The target is a bacterial muconolactone isomerase domain-containing protein.

Target sequence: MKILALEVENPACAQTVNPELLREEALAVKQLMQAGWIREIYFHAEAHTAVIVMEAQDRSEAEAFLFGLPLVRSGAIRFDIIPLEPYDGFNRLL

Starting antibody Fv, numbered sequentially along each chain: VH: QITLKESGPTLVKPTQTLTLTCTVSGFSLTEYIMHWIRQPPGKALEWLGVILPNDSKLYNAAFMSRLTITKDNSKNQVVLTMNNMDPVDTATYYCARTEQTRQSFDYWGQGTLVTVSS VL: DIQMTQSPSSLSASVGDRVTITCKASQGILKFLAWYQQKPGKAPKLLIYDATNRATGVPDRFSGSGYGTDFTFTISSLQPEDIATYFCQQHFIIRQTFGQGTKLEIK

A model of the two together, with the target as the first chain:
């Protein structure tokens, strides 16, 4: 199942973010990409919040993988999880 | 004082479903992460799965087709259900906790030996 | 998944000896490695987390070091009560994995 995950910042925990935590986050993301759970990652061009495209069995599995990320573990961020379905609008062309 | 205790059957026949209950005290299941881990006699620890404070779950890929973890926050209980038991599933089963920031296991249950015998 | 490989699988030493156990991760895990002691018939007990930090109440003779893929656990002066099996565990990603264990015996 494709899943879109959108970062939501927690301003109350902004002080937990430092360069070492950001480095840990980047390495954790790399690990999840190498394992095939994270397919694509971007920043929102204006807000600079992460946008993640994932492959997971369901919402629960995606949440559990993202929960392991250092920024989520610190409480600095969370993710809004949006499960996706295949686009079937091309069936209109039959 | 923080305690975790596994309870359930100690003998299960092949093909039957195992249900184990972890009863906790001294902390809230809404704040801590709960895991199930097993250890076959004389062998390494084997992680089975996790349930998060918000009920999100992740299972070991080798077991995910027959494994379910649930919890009841008001009863302080975490439940492991494992279908289609086989003699190779004979092990001591542990529940253990981690906190969100530090994900090492700071508290473990005593464990319960489950024997699967045909 | 991240494979954890311990060495040696078993070890025999005398009281007062310095004991060293190694753990290798198949991928980088930063500092996120824990060490556990398991005595026969007992649940594991956390000794070291974040590669180097002793858990509360753990004696000074137990220490850990390492970063990335290569980690070391040391008992500086082996005591009779240290007979146990020792395990490493990665706690970098939520999908947990353990080393196969090192059985420590006293000569």
């Amino acid at each position: 199942m494709k899943i879109l995950a959108l970062e939501v910042e927690n301003p109350a925990c902004a002080q937990t973010v430092n360069p070492e935590l950001l480095r840990e986050e980047a390495l954790a993301v790399k690990q999840l990409m190498q394992a095939g759970w994270i397919r694509e990652i971007y920043f929102h061009a204006e807000a600079h919040t992460a946008v993640i495209v994932m492959e997971a069995q369901d919402r629960s599995e995606a949440e559990a993988f993202l929960f392991g990320l250092p920024l989520v573990r610190s409480g600095a961020i969370r993710f809004d999880i949006i499960p996706l379905e295949p686009y079937d609008g091309f069936n209109r062309l039959l | 004082q923080i305690t975790l205790k596994e309870s359930g059957p100690t003998l299960v026949k092949p093909t039957q479903t195992l249900t184990l209950t972890c009863t906790v005290s001294g902390f809230s299941l809404t704040e801590y992460i709960m895991h199930w881990i097993r250890q076959p006699p004389g062998k390494a620890l084997e992680w089975l799965g996790v349930i998060l404070p918000n009920d999100s779950k992740l299972y070991n890929a080798a077991f995910m087709s027959r494994l379910t973890i649930t919890k009841d926050n008001s009863k302080n209980q975490v439940v492991l259900t494992m279908n289609n038991m086989d003699p190779v599933d004979t092990a001591t089963y542990y529940c253990a906790r981690t906190e969100q920031t530090r994900q090492s296991f700071d508290y473990w249950g005593q464990g319960t030996l489950v024997t699967v015998s045909s | 998944d991240i494979q954890m490989t311990q060495s040696p699988s078993s070890l025999s030493a005398s009281v007062g000896d310095r004991v060293t156990i190694t753990c290798k991760a198949s991928q980088g895990i930063l500092k996120f490695l824990a060490w556990y002691q398991q005595k026969p018939g007992k649940a594991p007990k956390l000794l070291i987390y974040d590669a180097t930090n002793r858990a509360t109440g753990v004696p000074d003779r137990f220490s850990g070091s390492g970063y990335g893929t290569d980690f070391t656990f040391t008992i500086s002066s082996l005591q009779p009560e240290d007979i146990a099996t020792y395990f490493c565990q990665q706690h970098f990603i939520i999908r947990q994995t353990f080393g196969q264990g090192t059985k420590l015996e006293i000569k």

All structures and effects on binding described here were computed from models of the complex rather than measured.

The first candidate carried light-chain F32L, which was predicted to be damaging relative to the starting design. Light-chain Phe32, in CDR-L1, had rested against target Glu24. With leucine there, the complex could not be modelled reliably, so no new contacts could be read from it. The aromatic ring may have provided support that the smaller side chain could not. The starting design remained the running best.

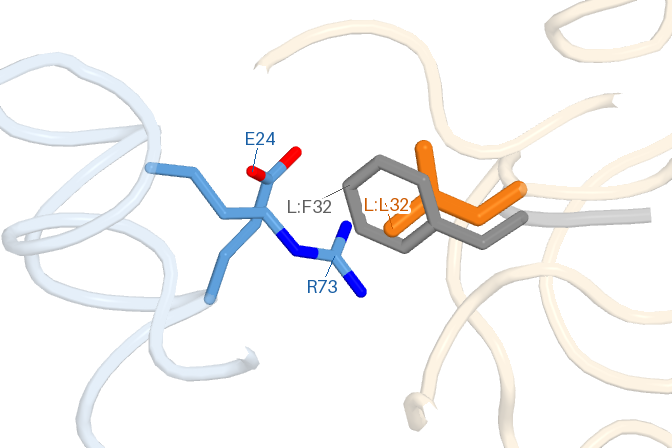
Light-chain F32L is shown with target Glu24 and Arg73, with the old side chain in gray, the new one in orange and the target's residues in blue. Each close-up shows one of several predicted models, with close polar atoms joined by dashes; a bond that most other predictions lack is treated as absent in the text.

With heavy-chain N54S, the modelled interaction got stronger. Heavy-chain Asn54, in CDR-H2, had only grazed target Glu63, whereas serine formed a hydrogen bond with it. The short hydroxyl side chain probably suited the distance to the carboxylate better than the amide had. Elsewhere, heavy-chain Leu52 settled against target Glu63, the backbone of heavy-chain Arg102 hydrogen-bonded to target Arg73, and light-chain Ile93 met target Trp37. This candidate became the running best, and N54S was carried forward.

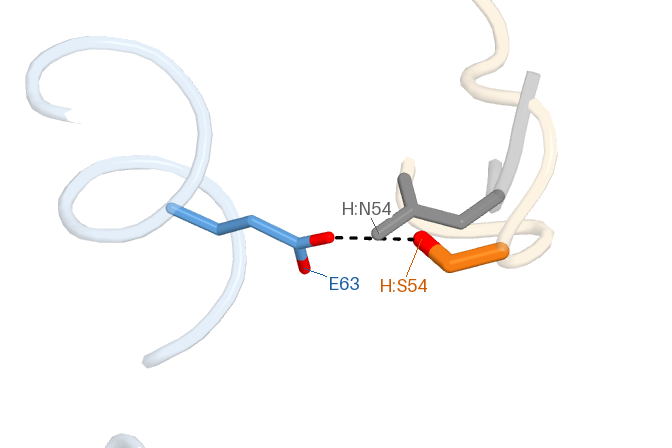
Heavy-chain N54S is shown beside target Glu63.

Light-chain Q27Y, in CDR-L1, was predicted to be tolerated, leaving the design about level with the running best. The glutamine had brushed target Gln31, Ala35 and Trp37. Tyrosine lay against target Gln31, Gln34 and Ala35 and hydrogen-bonded to the backbone of Gln31 and Ala35 in that helix. However, light-chain Leu30 lost its contact with target Glu24, which may have offset the gain. The mutation was not kept.

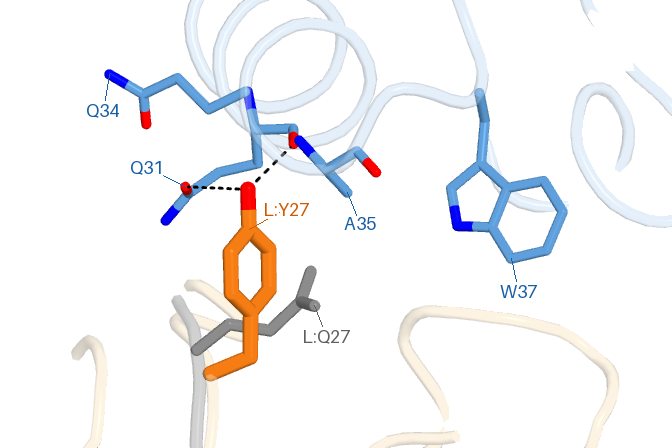
Light-chain Q27Y is shown with target Gln31, Gln34, Ala35 and Trp37.

The modelled interaction got far weaker with light-chain L30R. Light-chain Leu30, also in CDR-L1, had nestled against target Glu24, Leu27 and Ala28, while the arginine variant yielded no trustworthy arrangement of the complex. A nearby glutamate can make a positive charge look attractive, but the rest of this patch was nonpolar, and a long, charged side chain was probably a poor match for it. The running best kept its leucine.

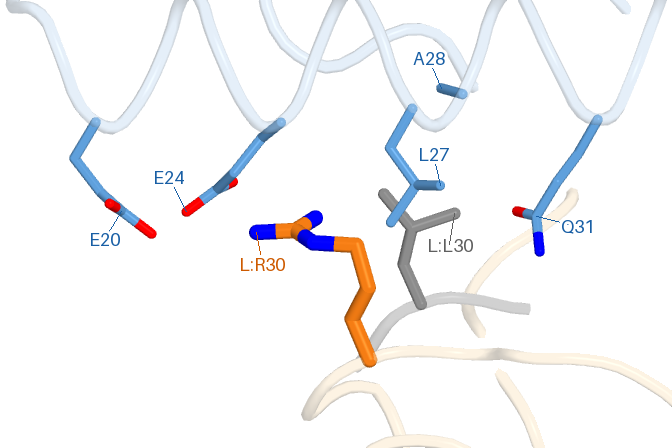
Light-chain L30R is shown with target Glu20, Glu24, Leu27, Ala28 and Gln31.

Heavy-chain S56R left the modelled interaction essentially unchanged. Heavy-chain Ser56, in CDR-H2, had touched target Ser60 and hydrogen-bonded to target Glu63. Arginine lay along that glutamate and formed a salt bridge with it, but also came close to the like charge of target Arg59. Heavy-chain Leu52 and Ser54 lost their contacts with target Glu63, and heavy-chain Leu58 left target Glu61, although light-chain Gln27 gained packing against target Trp37. The salt bridge apparently cost about as much as it supplied, and the serine stayed.

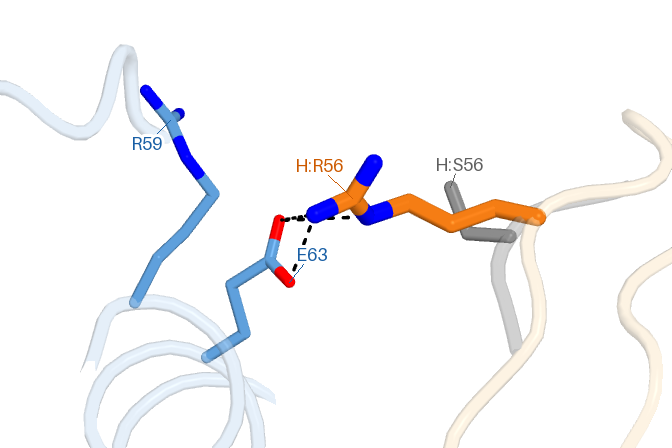
Heavy-chain S56R is shown with target Arg59 and Glu63, with the old binder superimposed on the new pose.

Light-chain F32L was tried again, now alongside heavy-chain N54S, and was predicted to be damaging. In the running best, light-chain Phe32 lay against target Pro70 and Arg73, whereas leucine reached only the arginine. Hydrogen bonds from heavy-chain Arg102 to target Arg73 and from heavy-chain Gln103 to the backbone of target Phe67 disappeared, as did packing between light-chain Lys31 and target Glu24. A new contact between light-chain Ile94 and target Phe65 evidently did not compensate, and the candidate was dropped.

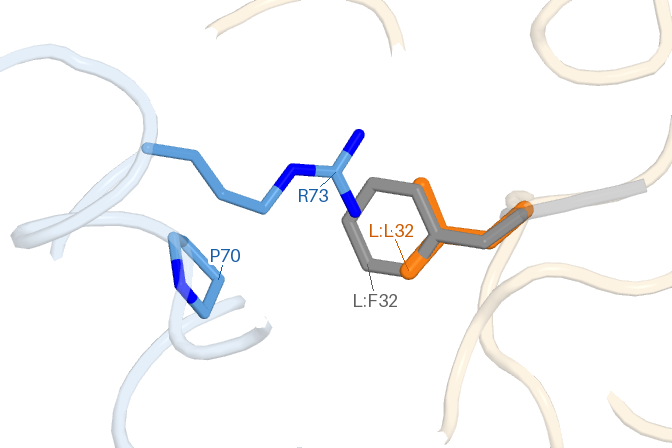
Light-chain F32L is shown with target Pro70 and Arg73.

The next candidate, heavy-chain I33S in CDR-H1, made the modelled interaction weaker. Isoleucine had pressed against target Phe67, which serine scarcely reached. Heavy-chain Gln103 also lost its hydrogen bond to that residue's backbone, and light-chain Phe92 lost contacts with target Leu32 and Arg73, though CDR-H2 gained some packing on target Glu63 and Ala64. A small polar group was probably unable to cover the target's aromatic ring as isoleucine had, and the mutation was set aside.

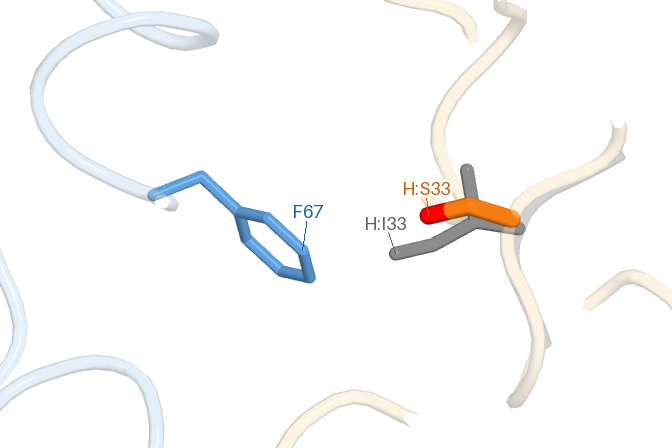
Heavy-chain I33S is shown beside target Phe67.

Light-chain F32E was predicted to be damaging. Glutamate exchanged the ring's packing on target Pro70 and Arg73 for a salt bridge with the arginine. Meanwhile, heavy-chain Thr101 and Arg102 lost their hydrogen bonds with target Arg73, and the CDR-H2 contacts shifted around target Glu63 and Ala64. Taken with the leucine results, this suggested that the position needed a broad aromatic face, which neither aliphatic bulk nor a complementary charge replaced. The phenylalanine was retained.

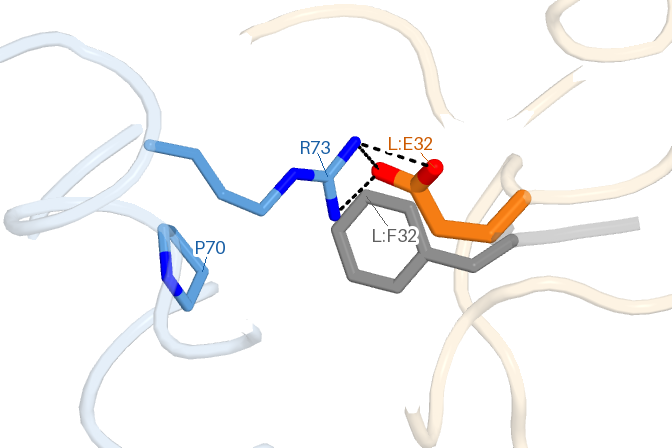
Light-chain F32E is shown with target Pro70 and Arg73.

With light-chain L30W, the modelled interaction got much weaker. Leucine had fitted against target Glu24, Leu27 and Ala28, but the tryptophan variant could not be placed on the target with confidence. Tryptophan is hydrophobic, so its size or shape may have been the problem. Arginine is also larger than leucine, and both results were consistent with limited room against this helix. The running best was unchanged.

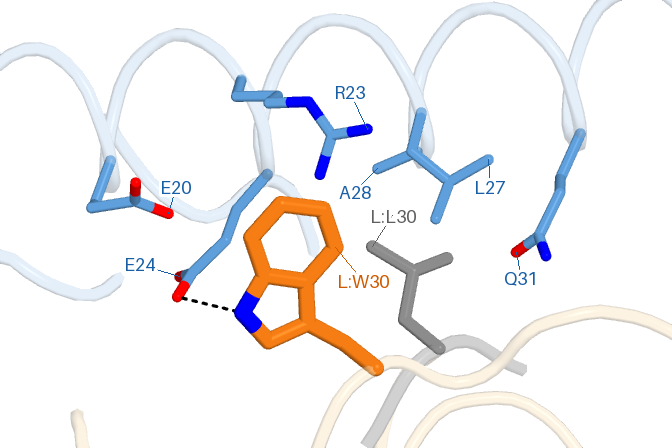
Light-chain L30W is shown with target Glu20, Arg23, Glu24, Leu27, Ala28 and Gln31.

Light-chain I94P, in CDR-L3, was predicted to be advantageous. Isoleucine had contacted target Ala64, and proline kept that contact while adding target Phe65. Proline rings often sit well against aromatic side chains, and their restricted backbone can steady a loop, so either effect may have helped. The gain came even though the backbones of heavy-chain Thr101, heavy-chain Arg102 and light-chain Phe92 lost hydrogen bonds to target Arg73. The running best now carried heavy-chain N54S and light-chain I94P.

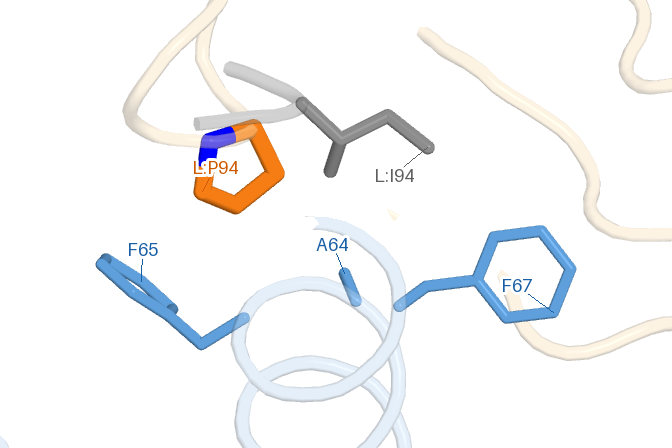
Light-chain I94P is shown with target Ala64, Phe65 and Phe67.

Light-chain Q27Y was tried again on this background, and the modelled interaction got stronger. Glutamine had made only glancing contact with target Gln31 and Ala35, while tyrosine packed against both and hydrogen-bonded to their backbone. Heavy-chain Leu52 slipped off target Phe67, but this time light-chain Leu30 gave up no contact. That difference may explain why similar tyrosine contacts had a different net effect, a reminder that a mutation's value can depend on the rest of the design. Q27Y joined the running best.

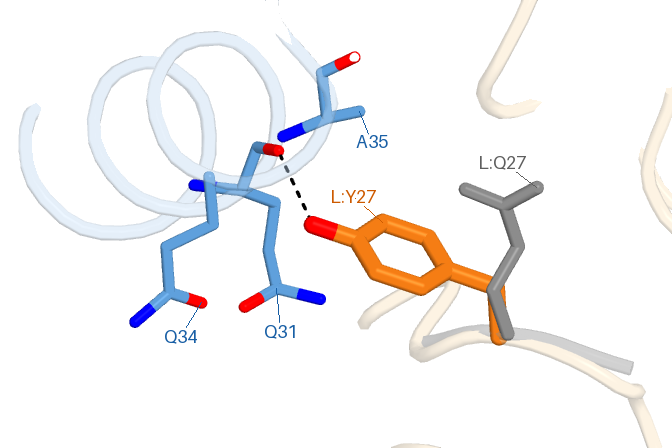
Light-chain Q27Y is shown with target Gln31, Gln34 and Ala35.

In CDR-H3, heavy-chain Q103D was predicted to be damaging. Glutamine had hydrogen-bonded to the backbone of target Phe67 and leaned on target Arg73. Aspartate, which is shorter and lacks the amide donor, made a salt bridge with that arginine instead. Heavy-chain Gln100, heavy-chain Thr101 and light-chain His91 all lost contacts with target Arg73. As with light-chain F32E, adding an acid seemed to disturb the network around the arginine, and the mutation was not adopted.

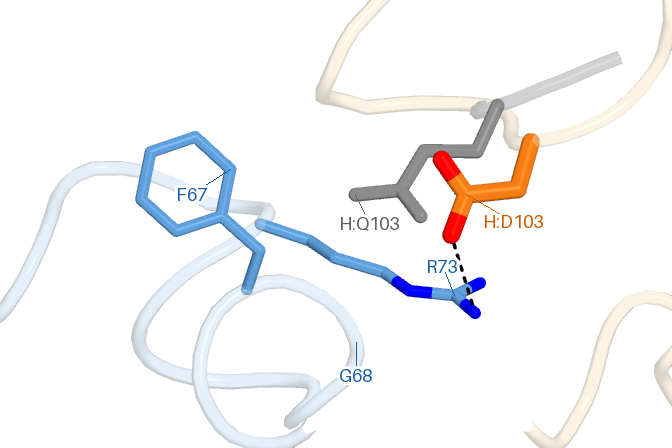
Heavy-chain Q103D is shown with target Phe67, Gly68 and Arg73.

Heavy-chain Q103Y, at the same position, gave a weaker modelled interaction. Tyrosine preserved the hydrogen bond to the backbone of target Phe67 and spread across target Phe67, Gly68 and Arg73. However, heavy-chain Gln100 lost its packing on target Phe67 and Arg73, and heavy-chain Thr101 lost its hydrogen bond to the arginine's backbone. The large ring probably made its contacts at its neighbours' expense. The running best kept glutamine.

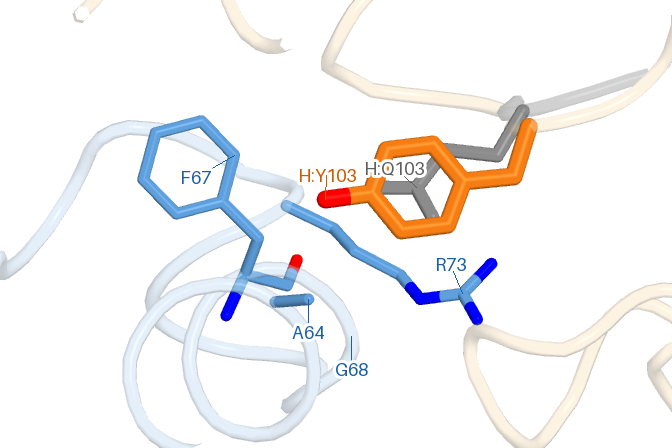
Heavy-chain Q103Y is shown with target Ala64, Phe67, Gly68 and Arg73.

The candidate with heavy-chain T101Q was predicted to be tolerated, with no clear change either way. This CDR-H3 threonine had hydrogen-bonded to the backbone of target Arg73. Glutamine instead packed against the arginine and bonded to it through its own backbone. One way of holding the residue apparently substituted for another, and the threonine was left in place.

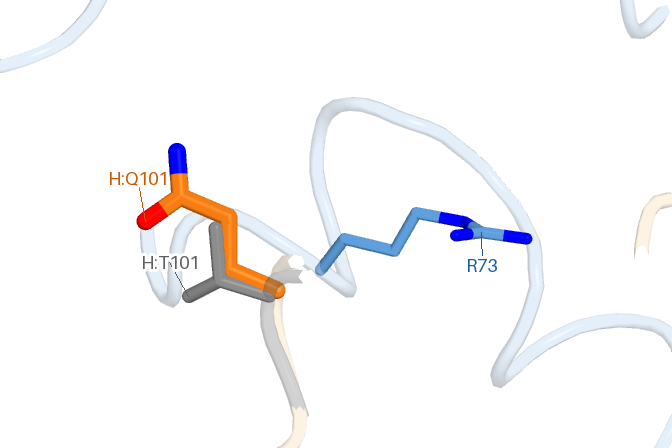
Heavy-chain T101Q is shown beside target Arg73.

Light-chain P94M was predicted to be damaging. Proline had sat against target Ala64 and Phe65, whereas methionine touched target Ala64 and Phe67. Heavy-chain Leu58 gained packing on target Ala64, and the backbone of heavy-chain Thr101 bonded to target Arg73, but these additions were not enough. Like the isoleucine that proline had replaced, methionine missed target Phe65 and left the backbone freer, either of which could account for the result. Proline stayed.

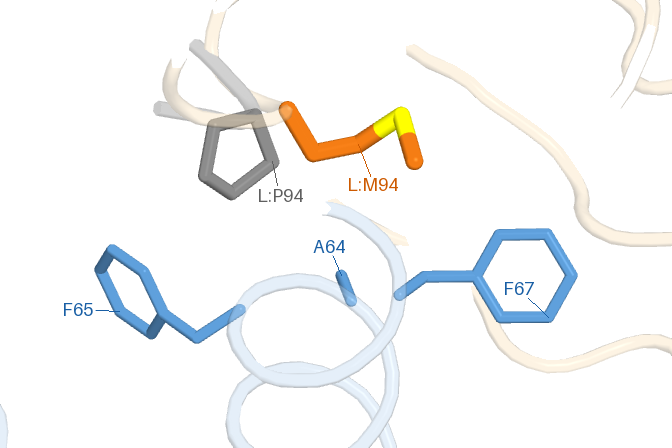
Light-chain P94M is shown with target Ala64, Phe65 and Phe67.

The best design overall combined heavy-chain N54S with light-chain Q27Y/I94P. Its interface was modelled with confidence, and its predicted interaction was far stronger than that of the starting design.

Final sequence: VH: QITLKESGPTLVKPTQTLTLTCTVSGFSLTEYIMHWIRQPPGKALEWLGVILPSDSKLYNAAFMSRLTITKDNSKNQVVLTMNNMDPVDTATYYCARTEQTRQSFDYWGQGTLVTVSS VL: DIQMTQSPSSLSASVGDRVTITCKASYGILKFLAWYQQKPGKAPKLLIYDATNRATGVPDRFSGSGYGTDFTFTISSLQPEDIATYFCQQHFIPRQTFGQGTKLEIK

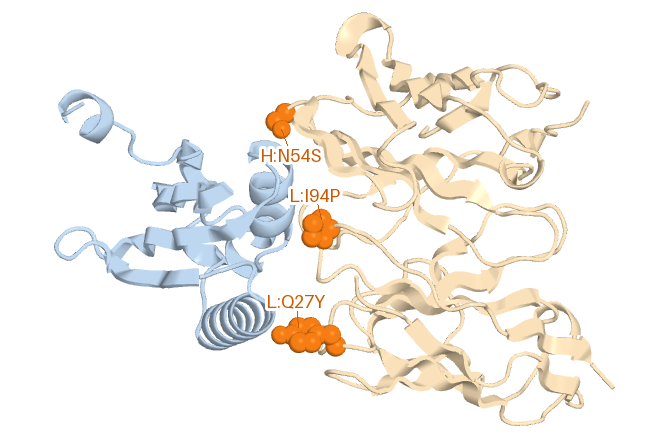
The whole final complex is shown with the target in pale blue, the binder in pale orange and the side chains that differ from the start as orange spheres.

Overall, the predictions favored a binder that fitted closely around target Phe67 and Arg73. That meant a hydrophobic side chain at heavy-chain 33, an aromatic ring at light-chain 32 and glutamine at heavy-chain 103, with either threonine or glutamine acceptable at heavy-chain 101. Along the target helix from Glu24 to Ala35, they favored a medium-sized, nonpolar leucine at light-chain 30 and, once light-chain Pro94 was present, a tyrosine at light-chain 27 that could both pack and reach the backbone. That proline suited target Ala64 and Phe65, while small hydroxyl side chains at heavy-chain 54 and 56 served target Glu63. Heavy-chain Gln100 and light-chain His91 and Phe92 also lined the final interface, and light-chain Lys31 and Arg95 formed salt bridges with target Glu24 and Glu61 respectively, but none of these positions was varied.

The predictions weighed most heavily against larger side chains at light-chain 30. They also disfavored shrinking heavy-chain Ile33, replacing the ring of light-chain Phe32 or Pro94, putting a bulky aromatic at heavy-chain 103, and placing acids at light-chain 32 or heavy-chain 103, where a salt bridge to target Arg73 came at the cost of the contacts already around it.